Target, a bacterial YdhG-like domain-containing protein: MSKLSEAEQVAAYIAALDHPLKPQVETLRTIIKSAGPLSERIKWNAPSYYYKEDFVTFNLHDKKAIRLIFHHPSIVAVKSDILEGDWKDRRIVYIKNAEEASSKKAELERIIKDWLQIVGG

Starting binder, a nanobody (VHH): EVQLVESGGRLVRTGGSLRLSCAASGDTSLIYSMGWFRQAPGKEREVVAEIRWDGRRTWHADFVKGRFTISRDNAKNTVYLQMNSLKPEDTAVYYCAAADFNFLDEGYQHWGQGTQVTVSS

Structure prediction before any mutation:
């Protein structure tokens, strides 16, 4: 018996999503998928992106901002003004509206590319 | 809701070994990581070791490196702390804790009751 693919599950999740920033979730999905060879799946009840290991996952619990949780420990070696927090093994990018999704696009792409370089991509 | 139950704390002699267990029950689908913390009388609670829920990535505080090992049974919702070469300064109540992926910016949200470890001279 076949089931939805991981990518189909992400698409279904987003299609059913009831979130004020749903258009920005769609924009961010496109940005993340285009920045490098990341695969997508539903994990922790949200779209989650990996290359061999988990790297960035949406946190859609907050209705006022999308949180992109960069939770691979090597993220601490990536330098960027939009990576917030001082934890030993994770950083967060906040997207509060359409303008931020657009203005942070290039830096998000650079973060992903830098991480892929660190892990041997 | 997630519930955590520690076991295995007892009196041991200096140089001895002890294994603590923490069983997680309830809705564990959002657990991102678990950790062992300890609190000695009159001291602040401190992190001893952490493990990602997939069981692959671990971290140990410097004061226990080489002596303590956190691990997880892949088939179970149970996390262990193997404690070797115990010293009197390891005497403390040991707490299991779990971090929910939705609240990673807020640390650990679920805590066990604690288990007493006493190391005699």
């Amino acid at each position: 018996m076949s089931k939805l693919s991981e990518a189909e599950q992400v698409a279904a999740y987003i299609a059913a999503l009831d979130h004020p920033l749903k258009p920005q979730v769609e924009t961010l999905r496109t940005i993340i998928k285009s920045a490098g060879p990341l695969s997508e799946r539903i994990k922790w009840n949200a779209p989650s992106y990996y290359y061999k290991e988990d790297f960035v996952t949406f946190n859609l619990h907050d209705k006022k901002a999308i949180r992109l949780i960069f939770h691979h420990p090597s993220i601490v070696a990536v330098k960027s003004d939009i990576l917030e927090g001082d934890w030993k093994d994770r950083r967060i990018v906040y997207i509060k509206n359409a303008e931020e999704a657009s203005s942070k696009k290039a830096e998000l792409e650079r973060i992903i590319k830098d991480w892929l370089q660190i892990v041997g991509g | 809701e997630v519930q955590l139950v520690e076991s295995g704390g007892r009196l041991v002699r200096t140089g001895g070994s002890l294994r603590l267990s923490c069983a997680a029950s309830g809705d564990t689908s959002l657990i991102y990581s678990m950790g062992w913390f300890r609190q000695a009388p009159g001291k602040e609670r401190e992190v001893v070791a952490e493990i990602r829920w997939d069981g692959r990535r671990t971290w140990h505080a410097d004061f226990v490196k080489g002596r303590f090992t956190i691990s997880r049974d892949n088939a179970k919702n149970t996390v262990y702390l193997q404690m070797n070469s115990l010293k009197p300064e390891d005497t403390a109540v040991y707490y299991c804790a779990a971090a929910d992926f939705n609240f990673l910016d807020e640390g650990y949200q679920h805590w066990g009751q604690g288990t007493q470890v006493t190391v005699s001279s």

The target site spans strand residues, including Thr57, Asn59 and Ile69, and loops bearing Trp44, His71 and the charged run Lys88, Asp89, Arg90. Numbering is sequential along each chain and follows no antibody scheme. All structures and effects here come from computation, not experiment. Each step alters the working design, the best so far.

Q: What do Arg57→Phe in CDR2 and Ala99→Glu in CDR3 do?

A: They are expected to enhance affinity. Phe57 gives up arginine's salt bridge to target Glu53 and hydrogen bond to His72, but lies against both and Pro73, while binder Arg56 takes over the bridge. Glu99 pairs with target Arg90, where alanine had no lasting contact. Either substitution may be responsible, and both enter the working design.

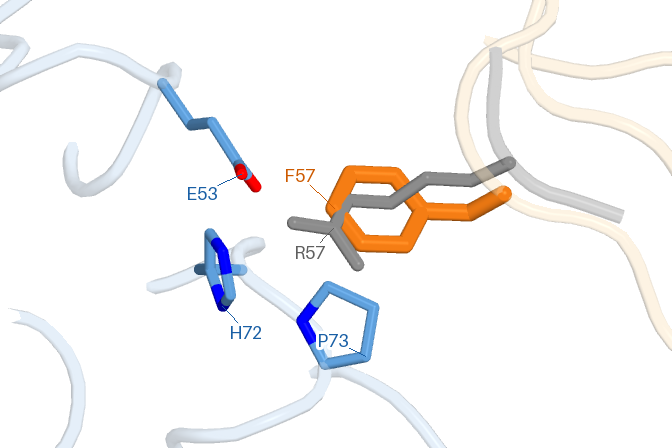
Arg57→Phe beside target Glu53, His72 and Pro73, with the old side chain gray, the new orange and target residues blue. Each close-up shows one of several predicted models, with close polar atoms joined by dashes; the discussion ignores those that don't recur across predictions.

Q: What about Tyr32→Gln, Arg52→Tyr and Asp105→Tyr, one in each CDR?

A: The calculation strongly disfavors them and finds no reliable pose. Tyr32 had rested on target Trp44 and His71, while Arg52 and Asp105 formed salt bridges with target Asp89 and Arg67, respectively. Losing a ring and two charge pairs together may be too much.

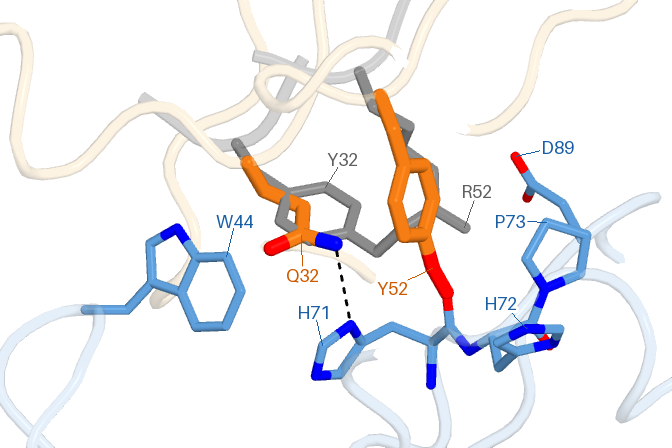
Arg52→Tyr and Tyr32→Gln near target Trp44, His71 and Asp89.

Q: How do Ser29→Val, Tyr32→Asn and Asp105→Phe fare?

A: This variant is expected to be a much weaker binder, and its placement is uncertain. Ser29 only grazed target Trp44, so the likelier costs are the lost ring at binder position 32 and the lost acid facing target Arg67.

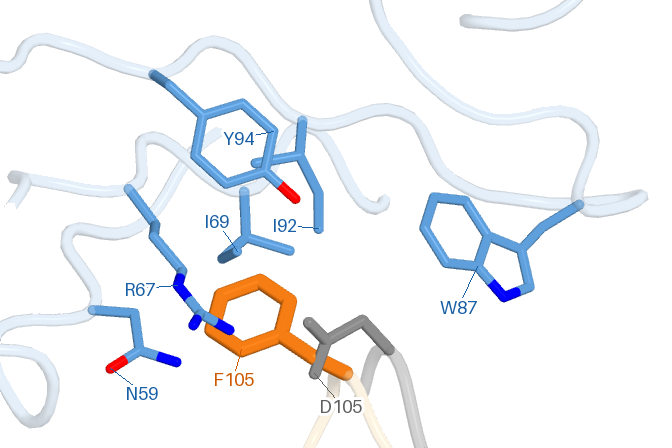
Asp105→Phe, laid onto the earlier pose, near target Arg67, Trp87 and Ile92.

Q: What follows from Leu30→Asn, Arg56→Asp and Asn102→Leu?

A: They are computed to be about neutral and are not kept. Asn30 only brushes target Trp44, where leucine packed, and Asp56 loses the bridge to target Glu53. A new pairing of binder Asp54 with target Lys43 may compensate. Leu102 leaves target His61 but preserves the backbone hydrogen bond to Asn59.

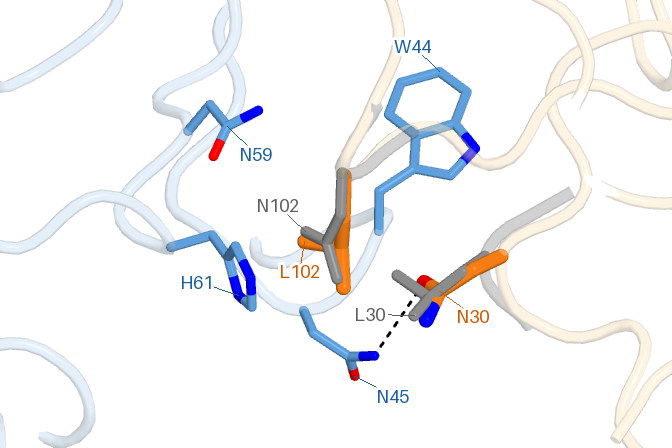
Asn102→Leu and Leu30→Asn with target Trp44, Asn45, Asn59 and His61.

Q: And Glu50→Tyr with Asp54→Ser, both in CDR2?

A: The pair is expected to reduce affinity. Ser54 removes a negative charge from beside the target's own Asp54, but Tyr50 trades a salt bridge with target Lys88 for a glancing touch. Binder Phe57 also leaves target His72. These losses plausibly outweigh the relieved repulsion.

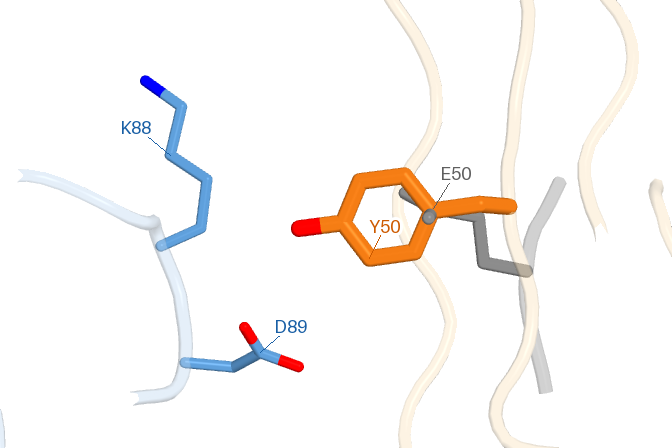
Glu50→Tyr beside target Lys88 and Asp89.

Q: What happens with Glu50→Asp, Arg52→Lys and Phe103→Tyr?

A: Predicted affinity hardly changes, so the working design stands. Asp50 still pairs with target Lys88, Lys52 with target Asp89, and Tyr103 still rests on target His61. Preserving charges and a ring seems sufficient, although hydrogen bonds to target His71 are lost and Lys52 sits near the target's positive Lys88 and Arg90.

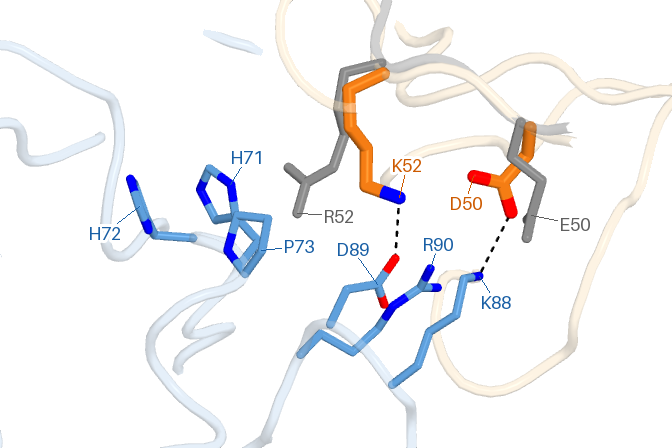
Arg52→Lys and Glu50→Asp near target His71, Lys88, Asp89 and Arg90.

Q: What is the effect of Tyr32→Ile and Arg52→Thr?

A: This step is computed to be roughly neutral and is not adopted. Ile32 keeps the packing on target Trp44 and His71 without tyrosine's hydrogen bonds, suggesting that hydrophobic bulk matters most there. Thr52 loses arginine's bonds to target His71 and Asp89, so these appear dispensable in this combination.

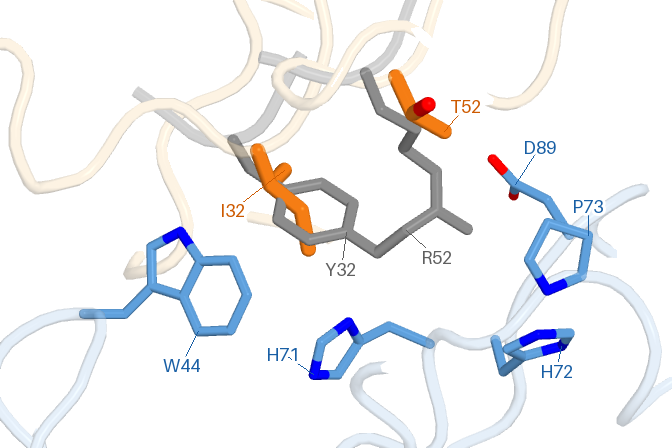
Tyr32→Ile and Arg52→Thr near target Trp44, His71 and Asp89.

Q: How about Glu50→Tyr, Arg52→Tyr and Phe101→Arg?

A: They are computed to be highly unfavorable, leaving no trustworthy pose. Phe101, in CDR3, had nestled among target Trp44, Thr57, Ile69 and His71, a largely nonpolar patch that probably suits a charge poorly. The side chains pairing with target Lys88 and Asp89 also go, so the blame cannot be assigned.

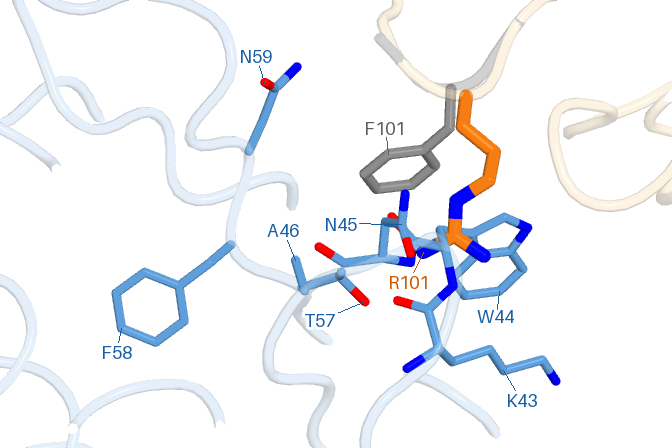
Phe101→Arg, laid onto the earlier pose, near target Trp44, Thr57 and Asn59.

Q: What comes of Trp59→Gln, Phe101→Ala and Asn102→Glu?

A: Affinity is expected to fall sharply, and the complex cannot be modelled with confidence. Binder Trp59 had leaned on target Lys88, and Asn102 on target His61. Alanine is too small to fill Phe101's place, and removing two large rings probably strips away much of the packing.

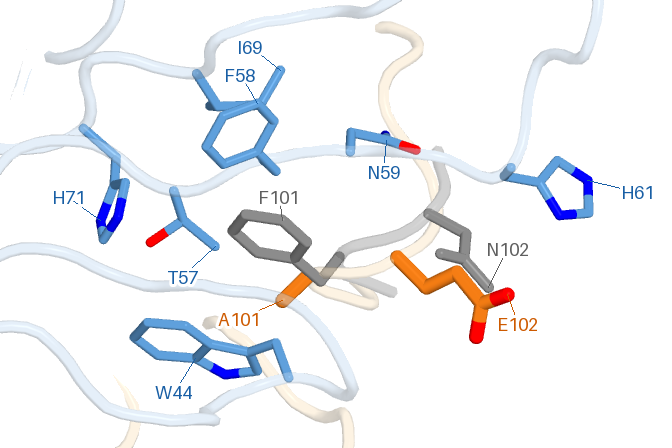
Phe101→Ala and Asn102→Glu, laid onto the earlier pose, near target Trp44, Asn59, His61 and Ile69.

Q: What do Asp100→Asn, Asn102→Leu and Asp105→Glu do in CDR3?

A: The result is expected to be a stronger binder and becomes the working design. Glu105, one carbon longer, keeps the salt bridge to target Arg67 and contact with Trp87, while reaching Ile92 and hydrogen bonding to Tyr94. Leu102 makes the same contacts as asparagine, and position 100 makes no steady ones. The extra reach is thus the likeliest cause, though it is not tested alone.

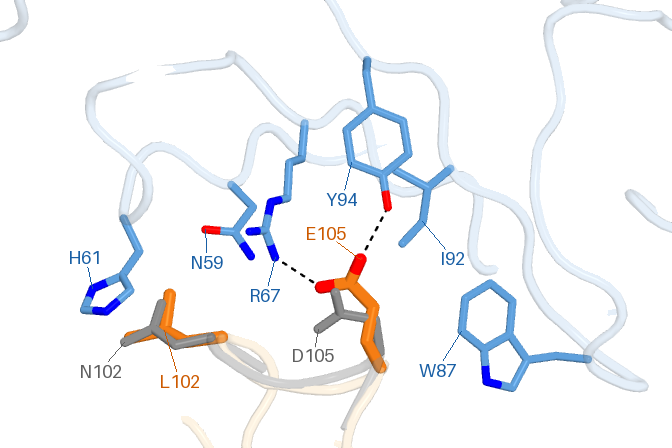
Asp105→Glu and Asn102→Leu with target Asn59, His61, Arg67, Ile92 and Tyr94.

Q: Where do Arg52→Tyr, Arg56→Gly and Glu99→Arg lead?

A: They are heavily disfavored by the calculation, with no dependable pose. The old side chains formed salt bridges to target Asp89, Glu53 and Arg90, respectively. None of the replacements can do so, and Arg99 would probably repel target Arg90.

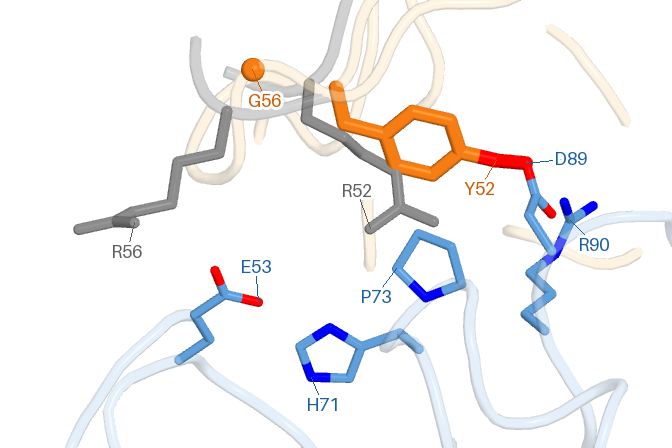
Arg52→Tyr and Arg56→Gly near target Glu53, His71 and Asp89.

Q: And Ser29→Tyr, Arg52→Asn and Phe101→Leu?

A: They are expected to reduce affinity greatly, and no convincing pose emerges. Since threonine was tolerated at binder position 52, losing arginine seems an incomplete explanation. Leucine may fill Phe101's patch less well than a flat ring, or Tyr29 may crowd target Trp44 and Asn45, which serine merely skimmed.

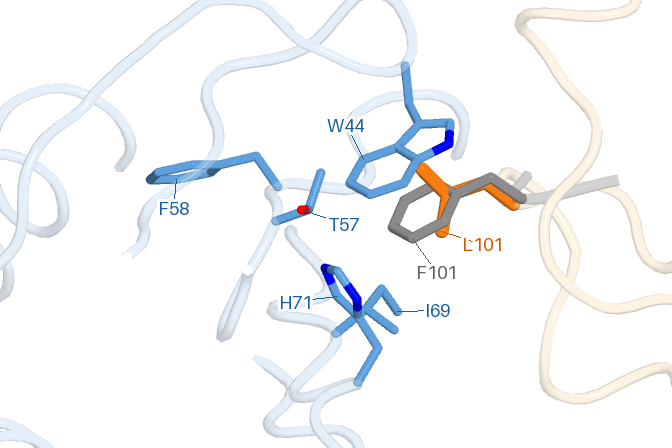
Phe101→Leu among target Trp44, Thr57, Ile69 and His71.

Q: How do Thr28→Leu, Leu30→Tyr and Tyr32→Phe fare in CDR1?

A: They are strongly favored by the calculation and join the working design. Tyr30 retains leucine's packing against target Trp44 and Asn45 and adds a hydrogen bond to Asn45. Phe32 sheds its hydrogen bonds to target His71 but still contacts that ring and Trp44. Position 28 has no lasting contact before or after. A better aromatic fit around target Trp44 is plausible, but no substitution is isolated.

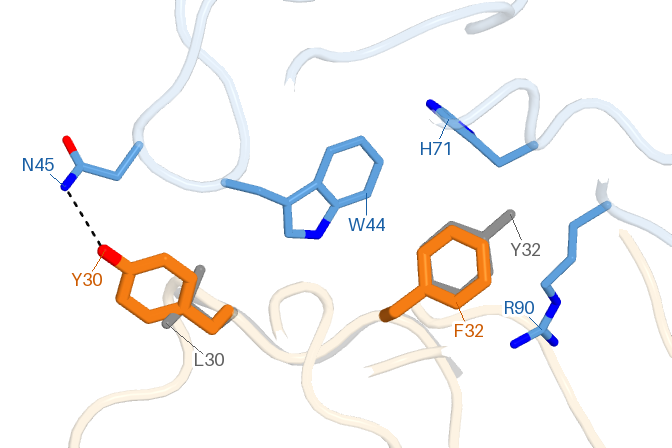
Tyr32→Phe and Leu30→Tyr beside target Trp44, Asn45 and His71.

Q: What happens with Phe32→Tyr, Asn100→Asp and Phe103→Leu?

A: This variant is expected to be a far weaker binder. Tyr32 regains a hydrogen bond to the backbone of target His71, yet Leu103 loses phenylalanine's contact with target His61. Position 100 still has no steady partner. The missing ring or the cost of burying a hydroxyl may contribute, but the contacts do not fully explain so large a drop.

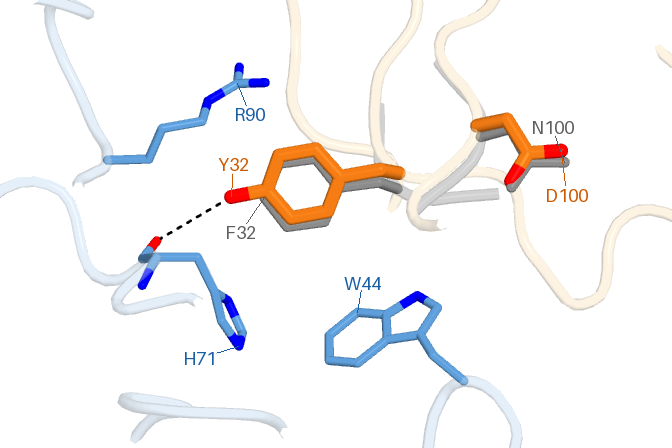
Phe32→Tyr and Asn100→Asp with target Trp44, His71 and Arg90.

Q: What about Tyr30→Asn, Phe32→Pro and Leu104→Ile?

A: They are computed to be very unfavorable, and the binder shifts on the target. Both CDR1 positions let go of target Trp44, and binder Ile31 loses its backbone hydrogen bond to it. Ile104 no longer rests on target Arg90 and only brushes Thr57, Asn59 and His61. Losing both rings, perhaps with proline distorting the loop, probably unseats CDR1.

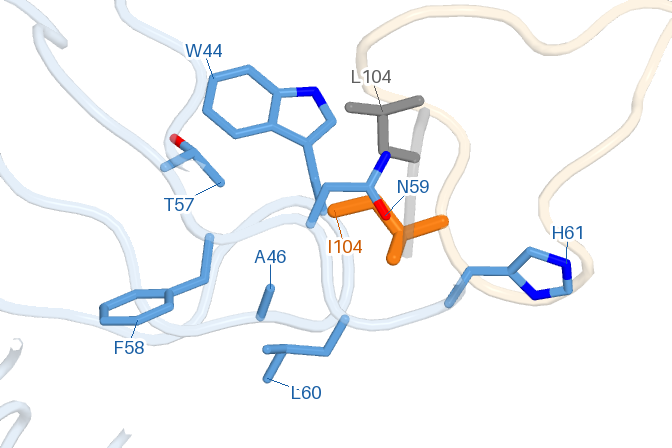
Leu104→Ile, with the old binder laid onto the new pose, near target Thr57, Asn59 and His61.

The best design overall carries Thr28→Leu, Leu30→Tyr, Tyr32→Phe, Arg57→Phe, Ala99→Glu, Asp100→Asn, Asn102→Leu and Asp105→Glu. It is expected to be a much stronger binder than the start, with a confidently modelled interface.

Its sequence: EVQLVESGGRLVRTGGSLRLSCAASGDLSYIFSMGWFRQAPGKEREVVAEIRWDGRFTWHADFVKGRFTISRDNAKNTVYLQMNSLKPEDTAVYYCAAENFLFLEEGYQHWGQGTQVTVSS

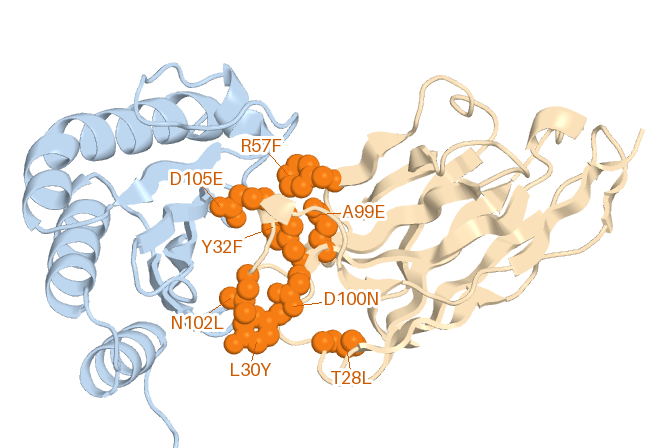
The whole final complex, with the target pale blue, the binder pale orange and side chains that differ from the start as orange spheres.

The predictions favor a binder that combines aromatic packing with matched charges. In CDR1, they prefer Tyr30 and a hydrophobic residue at 32, phenylalanine in the best design, against target Trp44. In CDR3, they favor Phe101 over target Thr57 and Ile69, and a ring at 103 against target His61. Acids at binder positions 50, 99 and 105 meet target Lys88, Arg90 and Arg67, with glutamate reaching further at 105. Binder Arg52 and Arg56 pair with target acids but appear more replaceable.

The calculation disfavors every variant that replaces Phe101, puts an amide or proline at 32, or puts an aromatic residue at 50, 52 or 105. These are the changes to avoid, bearing in mind that each was tested only alongside others.